# Fitting a helical minibinder to an Aeromonas head-tail connector protein

How does a small helical protein grip a surface where opposite charges, greasy side chains and exposed backbone lie close together? That is the problem posed by this site on a head-tail connector protein from Aeromonas, a patch of strands bordered by loops. Burying its nonpolar parts can help, but polar groups that lose their water generally need new partners.

The target sequence: MYQNNIEYRISNRDTSKVDDIIPNDLLREHLVLEDDDSTLLNMYKNAAIDAAERFMNRAVLPTFIALSTYQKTFRLPYGGTSIESATDEMGNSVDYRMNEVTKIVTITGNDVVFPVIMMVNCSFEPIPPSIVHGLCIYVASAYQNRESSVLGISATEISLNHQAIFQQYRLPNSVGGLRE

The starting binder, 68 residues long: SEEEIAEEADALWDKLDEGENGGLSMDELSAILRRAADLIKASKDEKLRRRIMRLRRKAFDAMAKKNQ

A model of the two together, with the target as the first chain:
């Protein structure tokens, strides 16, 4: 019997990076943009990113999370890339090492009192062009079919048509078996 | 000073309990979480330390409720 004892909470998503991820110049390769559509376009950009993040279980926008772990060894969830701080239940800083390729973390200190809470930065390093392309296709499709999106097709349903692009980057569910 | 630690911990508890009028932002919850760790480390009183540990857990759990 085993238990996956890692939880995380999204603290802050950097929404100021939306246009850096999906620049209008790139969108213009897919559609003709009208001058006064900036608010609507931003709405579709955010919807595309939201859908991709939910599907992949990882950050597309740079995101700060808090995680709690009872495990000494684990992979950073949600596409975590760096640890800002790690403190145990007694408030003490915790020693750890991290494999920079796999993002597997091992807590190495003696006398650590679990759970350990870590503050973690999440993002792609860097964002793959295929992800950017899939986001642009989502936005272009939603923009061109905006009557359908308003009347009966949600942004989430539109993103499901592009799942094949995002599937390659999908993180496995880190929650393993259940234990009483 | 243990008295100053207790006063700050009580203020953080009150803030967390009174967050009903729109709640606390995720940044505010994260700040409470980090400050609680500092107070636990600073305190030598086991009863106070355990109270702050409960505060830290409550702040962490509350972050999930603010994801909307």
């Amino acid at each position: 019997m085993y238990q996956n004892n890692i939880e995380y909470r999204i603290s802050n998503r950097d929404t100021s990076k939306v246009d850096d991820i999906i620049p209008n110049d790139l969108l213009r390769e897919h559609l003709v943009l009208e001058d006064d559509d900036s608010t609507l376009l931003n709405m579709y950009k955010n919807a595309a990113i939201d859908a991709a993040e939910r599907f992949m279980n990882r950050a597309v926008l740079p995101t700060f999370i808090a995680l709690s772990t009872y495990q000494k060894t684990f992979r950073l969830p949600y596409g975590g890339t760096s640890i800002e701080s790690a403190t145990d239940e007694m408030g003490n800083s915790v020693d750890y090492r991290m494999n920079e390729v796999t993002k597997i973390v091992t807590i190495t200190g003696n006398d650590v009192v679990f759970p350990v809470i870590m503050m973690v930065n999440c993002s792609f390093e860097p964002i793959p062009p295929s992800i950017v392309h899939g986001l642009c296709i989502y936005v272009a499709s939603a923009y061109q079919n905006r009557e359908s999106s308003v009347l009966g097709i949600s942004a989430t349903e539109i993103s499901l048509n592009h799942q094949a692009i995002f599937q390659q980057y999908r993180l496995p569910n880190s929650v393993g078996g259940l234990r009483e | 000073s243990e008295e100053e630690i207790a006063e700050e911990a009580d203020a953080l508890w009150d803030k967390l309990d009174e967050g009903e009028n729109g709640g606390l932002s995720m940044d505010e919850l994260s700040a409470i979480l980090r400050r609680a760790a500092d107070l636990i480390k600073a305190s030598k009183d086991e009863k106070l330390r355990r109270r702050i540990m409960r505060l830290r857990r409550k702040a962490f759990d509350a972050m999930a409720k603010k994801n909307q």

All structures and effects here come from a structural model, so they are plausible predictions that no experiment has checked.

The binder meets the target with its second and third helices. Each variant is built on the best design so far and compared with it, and substitutions carry forward only where stated.

## L33P+I40L

What does L33P+I40L do in helix 2? Predicted binding is much weaker. Binder L33 grazes target A66 and I117, while binder I40 rests against the target loop at M90 and G91. The variant has no reliable placement on the target. Proline lacks a backbone NH and disrupts helices, making it the likelier culprit, but the two substitutions cannot be separated.

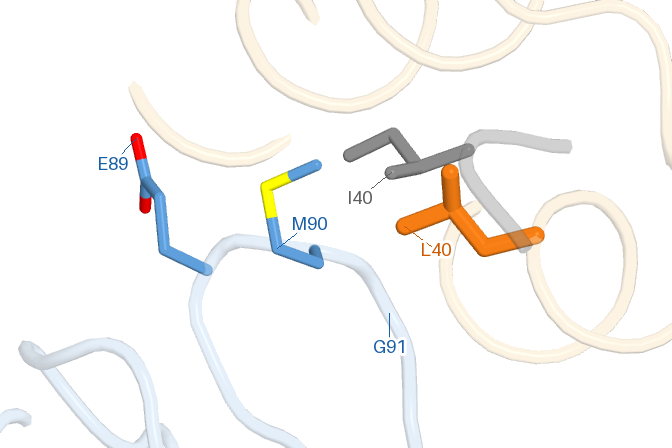
I40L near target E89, M90 and G91, with the old side chain gray, the new one orange and target residues blue. Throughout, dashed lines are the polar contacts of just the one model drawn; only those that persist from model to model count as bonds in the text.

## M53I+R56A

How does M53I+R56A fare in helix 3? It is a far poorer predicted binder, with no trustworthy pose. Binder M53 lies against target E89 and M90. Binder R56 hydrogen-bonds to target T87 and the backbone of T87 and D88, forms a salt bridge with E89, and leans on I117. Alanine cannot supply that polar network, a plausible cause of the loss, although M53I may contribute.

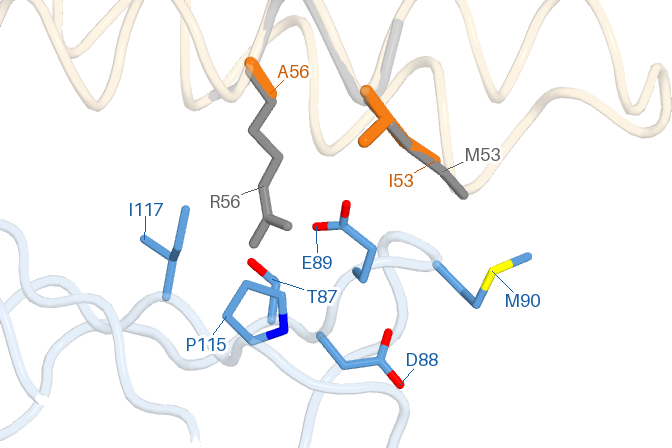
R56A and M53I near target T87, D88, E89, M90 and I117, with the variant laid onto the earlier pose.

## M63E

What follows from M63E? Predicted binding is weaker. In helix 3, methionine covers target R9, S11 and A66; with glutamate, the model cannot place the binder confidently. An acid near arginine looks attractive, but this spot probably favors nonpolar contact over a charge that is costly to strip of water.

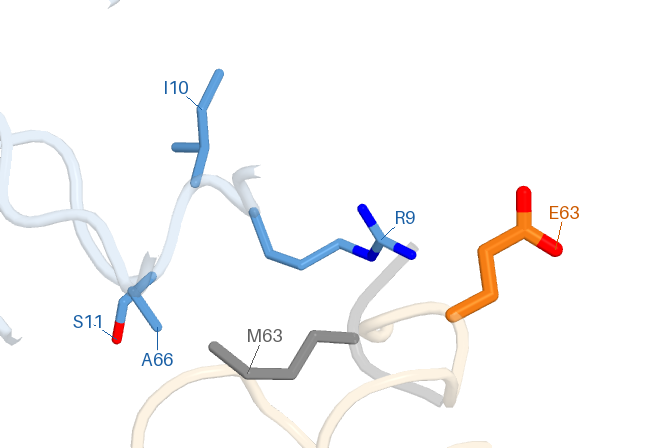
M63E near target R9, S11 and A66, with the variant laid onto the earlier pose.

## M53H+D61E

What about M53H+D61E? This pair makes a much poorer predicted binder, and its pose is uncertain. Histidine puts a polar ring where methionine meets target E89 and M90. Binder D61 pairs with target R9 while sitting near the like-charged target E7, so a longer acid could upset that balance. Either change might be responsible.

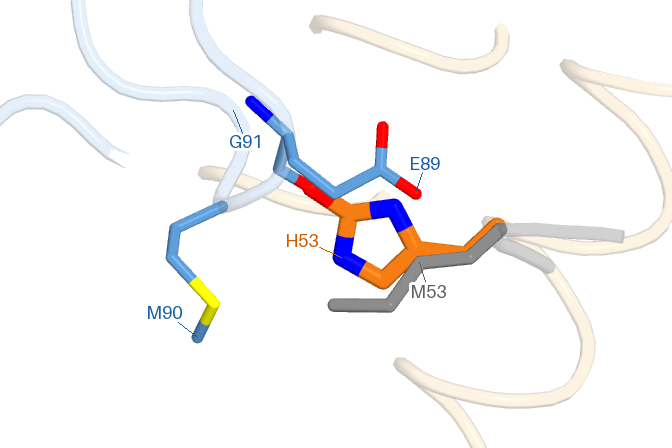
M53H near target E89, M90 and G91.

## K41E

How does the charge reversal K41E play out? Predicted binding is far weaker, and no dependable pose emerges. Binder K41, in helix 2, lies against target G91. That loop also carries the acidic D88 and E89, so glutamate may be repelled, although the lysine makes no salt bridge there.

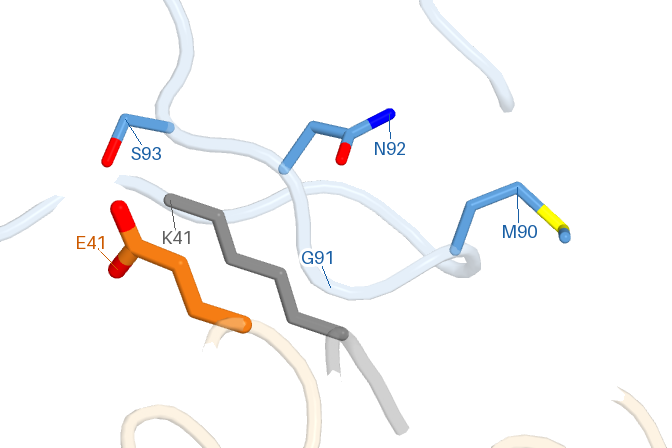
K41E near target M90, G91 and N92.

## F60W

What does the larger ring of F60W bring? The variant is a poorer predicted binder. From helix 3, phenylalanine nestles among target E7, R9, A66, L67 and S68. Tryptophan leaves the placement in doubt, perhaps because its double ring is too bulky for that space.

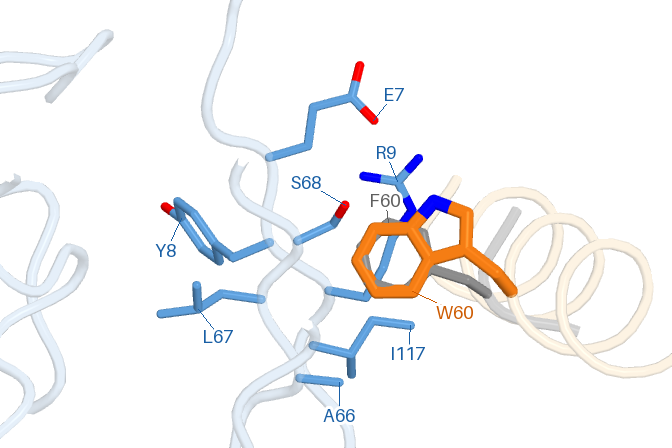
F60W among target E7, R9, A66, L67 and S68.

## R49S

What happens with R49S? Predicted binding is about the same, and the substitution is not kept. The arginine, early in helix 3, rests on target M90, whereas serine makes no lasting contact with the target. This peripheral contact appears dispensable.

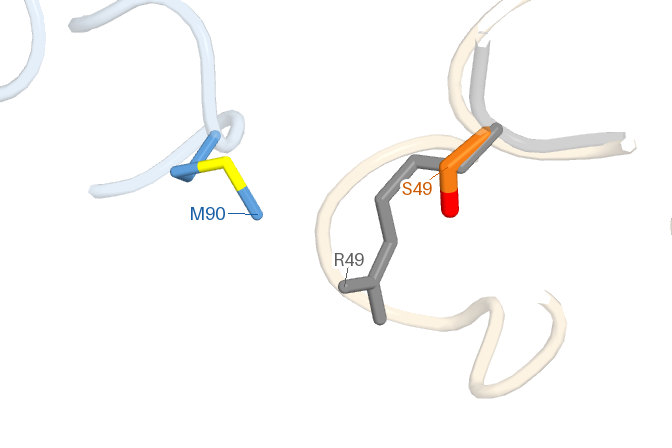
R49S near target M90.

## A64G

What comes of A64G, late in helix 3? Predicted binding is stronger, and this variant becomes the best design so far. Alanine presses against target R9, while glycine only brushes it. Glycine usually destabilizes helices, and reduced contact does not itself explain the gain. Removing the methyl group may let the helix settle more comfortably beside the arginine.

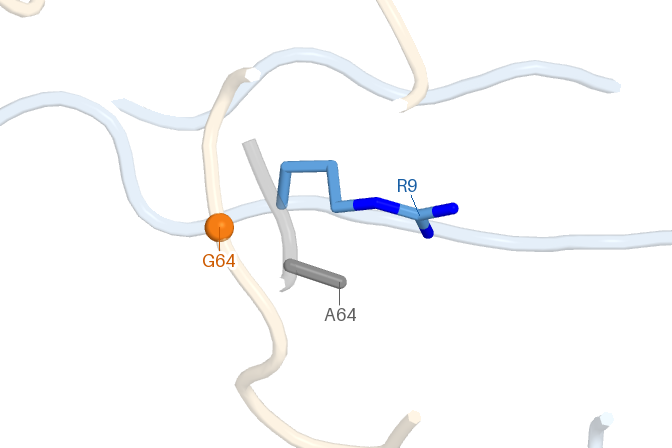
A64G near target R9.

## K41Q

With A64G in place, how does K41Q compare? It is a much poorer predicted binder. Glutamine only skims target G91 and N92, and binder R49 loses its contact with target M90. Since neutral and acidic replacements both fare badly, lysine's positive charge or long reach probably matters beside this loop.

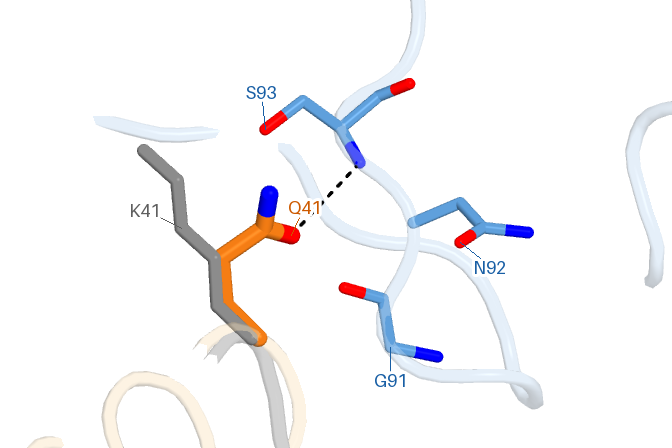
K41Q near target G91, N92 and S93, with the old binder laid onto the new pose.

## R49K+F60Q

What is the effect of R49K+F60Q? Predicted binding is far weaker, without a credible pose. Lysine preserves the charge beside target M90, but glutamine removes the ring that spans the target's strands from E7 and R9 to S68. Given the tolerance for R49S, F60Q is the stronger suspect, though it is not tested alone.

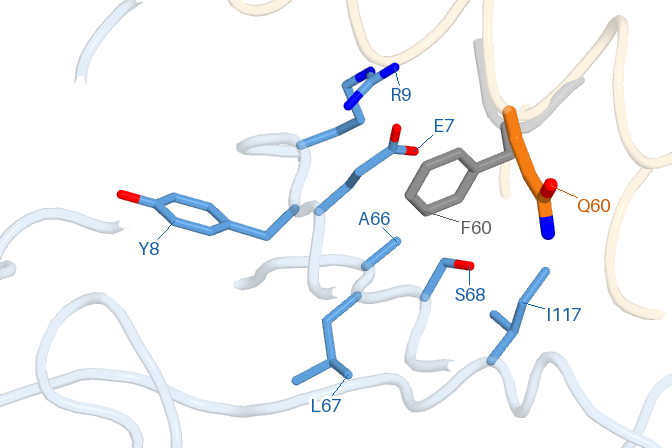
F60Q among target E7, R9, A66, L67 and S68, with the variant laid onto the earlier pose.

## D61A+N67S

Where does D61A+N67S leave the design? Predicted binding is essentially unchanged, and the pair is set aside. D61A gives up the salt bridge to target R9 but also removes a repulsion with target E7. At the binder's tip, N67 hydrogen-bonds to target Y8, which serine scarcely reaches. Meanwhile, binder R57 switches its salt bridge from target E7 to E89. These gains and losses may cancel.

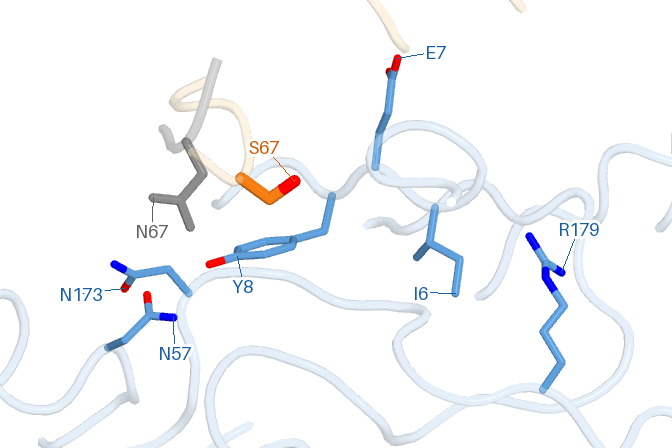
N67S near target I6, E7 and Y8.

## I40V+R57Y

How does I40V+R57Y turn out? The result is a far poorer predicted binder with an unresolved placement. Valine shortens the side chain that meets target M90. Tyrosine removes binder R57's salt bridge to target E7, along with its unfavorable proximity to target R9. Lost packing, lost charge pairing or both could account for the decline.

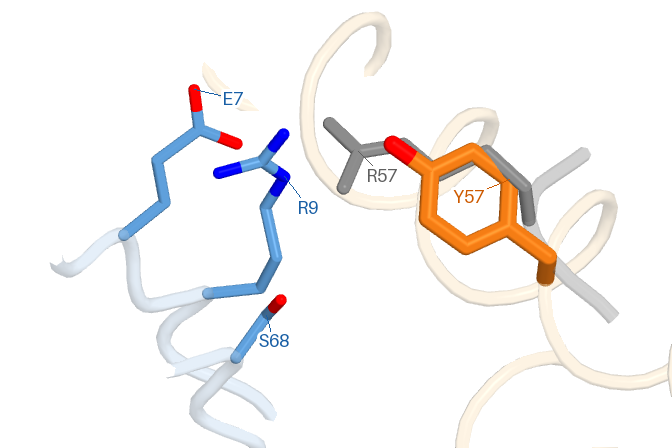
R57Y near target E7, R9 and S68.

## S30V+R34N

What does S30V+R34N change in helix 2? Predicted binding is much stronger, and the pair joins A64G in the best design so far. Serine's hydrogen bond to target S11 gives way to light contact between valine and target S11 and M119. Binder R34 has no persistent partner, while asparagine just reaches target M119.

Larger changes appear elsewhere. Binder L33 now sits against target I117, F60 gains a backbone hydrogen bond with target R9, and N67 bonds to the backbone of target I10. Binder D61 escapes its repulsion with target E7, while A37's contact and R56's hydrogen bond with target T87 disappear. This suggests that the binder reseats against the strands, but neither substitution can take sole credit.

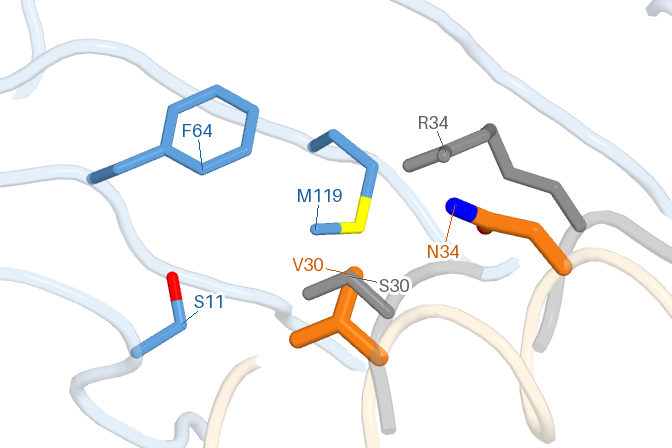
S30V and R34N near target S11, F64 and M119.

## M53I

What does M53I do by itself? Predicted binding holds roughly steady, so methionine stays. Both side chains lie against target E89. Binder R56 loses its salt bridge to that residue and binder D61 again approaches target E7, but binder R57 sheds its repulsion with target R9. The even result points toward R56A as the problem in M53I+R56A, although the surrounding design has since changed.

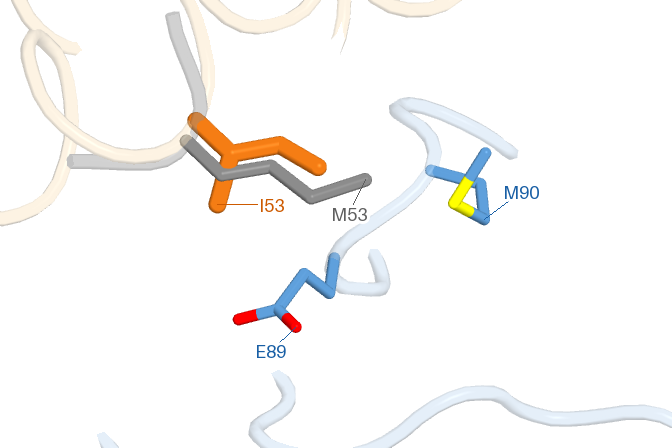
M53I near target E89 and M90.

## R49L

And how does R49L fare? Predicted binding is weaker, so arginine stays. Leucine rests on target M90 just as arginine does, and the contacts do not explain the decline. With serine tolerated earlier, this edge position may simply suit polar side chains better.

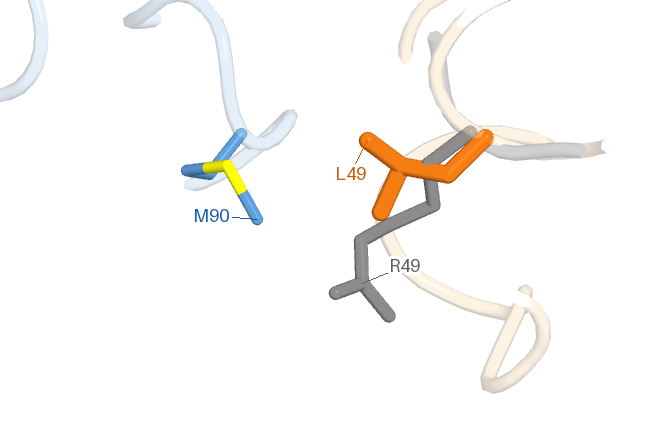
R49L near target M90.

## What this target wants

The best design overall carries S30V+R34N+A64G. It is a far better predicted binder than the start, with a confidently modelled interface.

Its sequence: SEEEIAEEADALWDKLDEGENGGLSMDELVAILNRAADLIKASKDEKLRRRIMRLRRKAFDAMGKKNQ

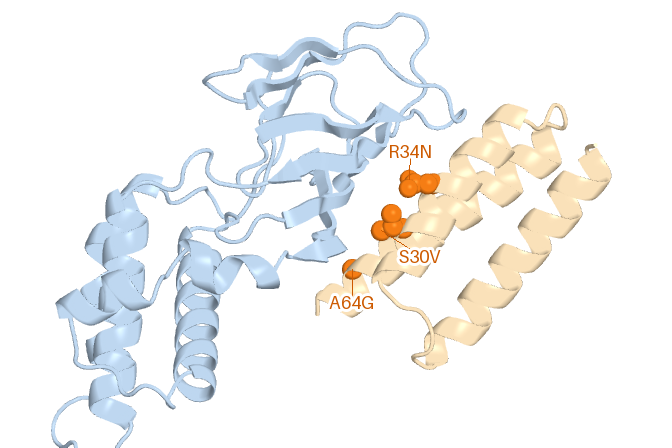
The whole final complex, with the target pale blue, the binder pale orange and side chains that differ from the start as orange spheres.

Against the target's strands, the predictions favor nonpolar side chains of the right size: phenylalanine at binder position 60 and methionine at 63, with M26 on target S11 and L33 on target I117. They also favor glycine at binder position 64, and valine at 30 together with asparagine at 34.

Along the target's acidic loop, they favor lysine at binder position 41 and probably arginine at 56, which reaches the D88 backbone and E89. Binder I40 on target M90 and R57 on target E7 look worth keeping, though neither is changed alone. There is more freedom at binder position 53, which accepts isoleucine, at 49, which accepts serine, and at 61 and 67 when changed together to alanine and serine.

The predictions argue against tryptophan at binder position 60, glutamate at 63, glutamate or glutamine at 41, leucine at 49 and, less directly, proline within helix 2.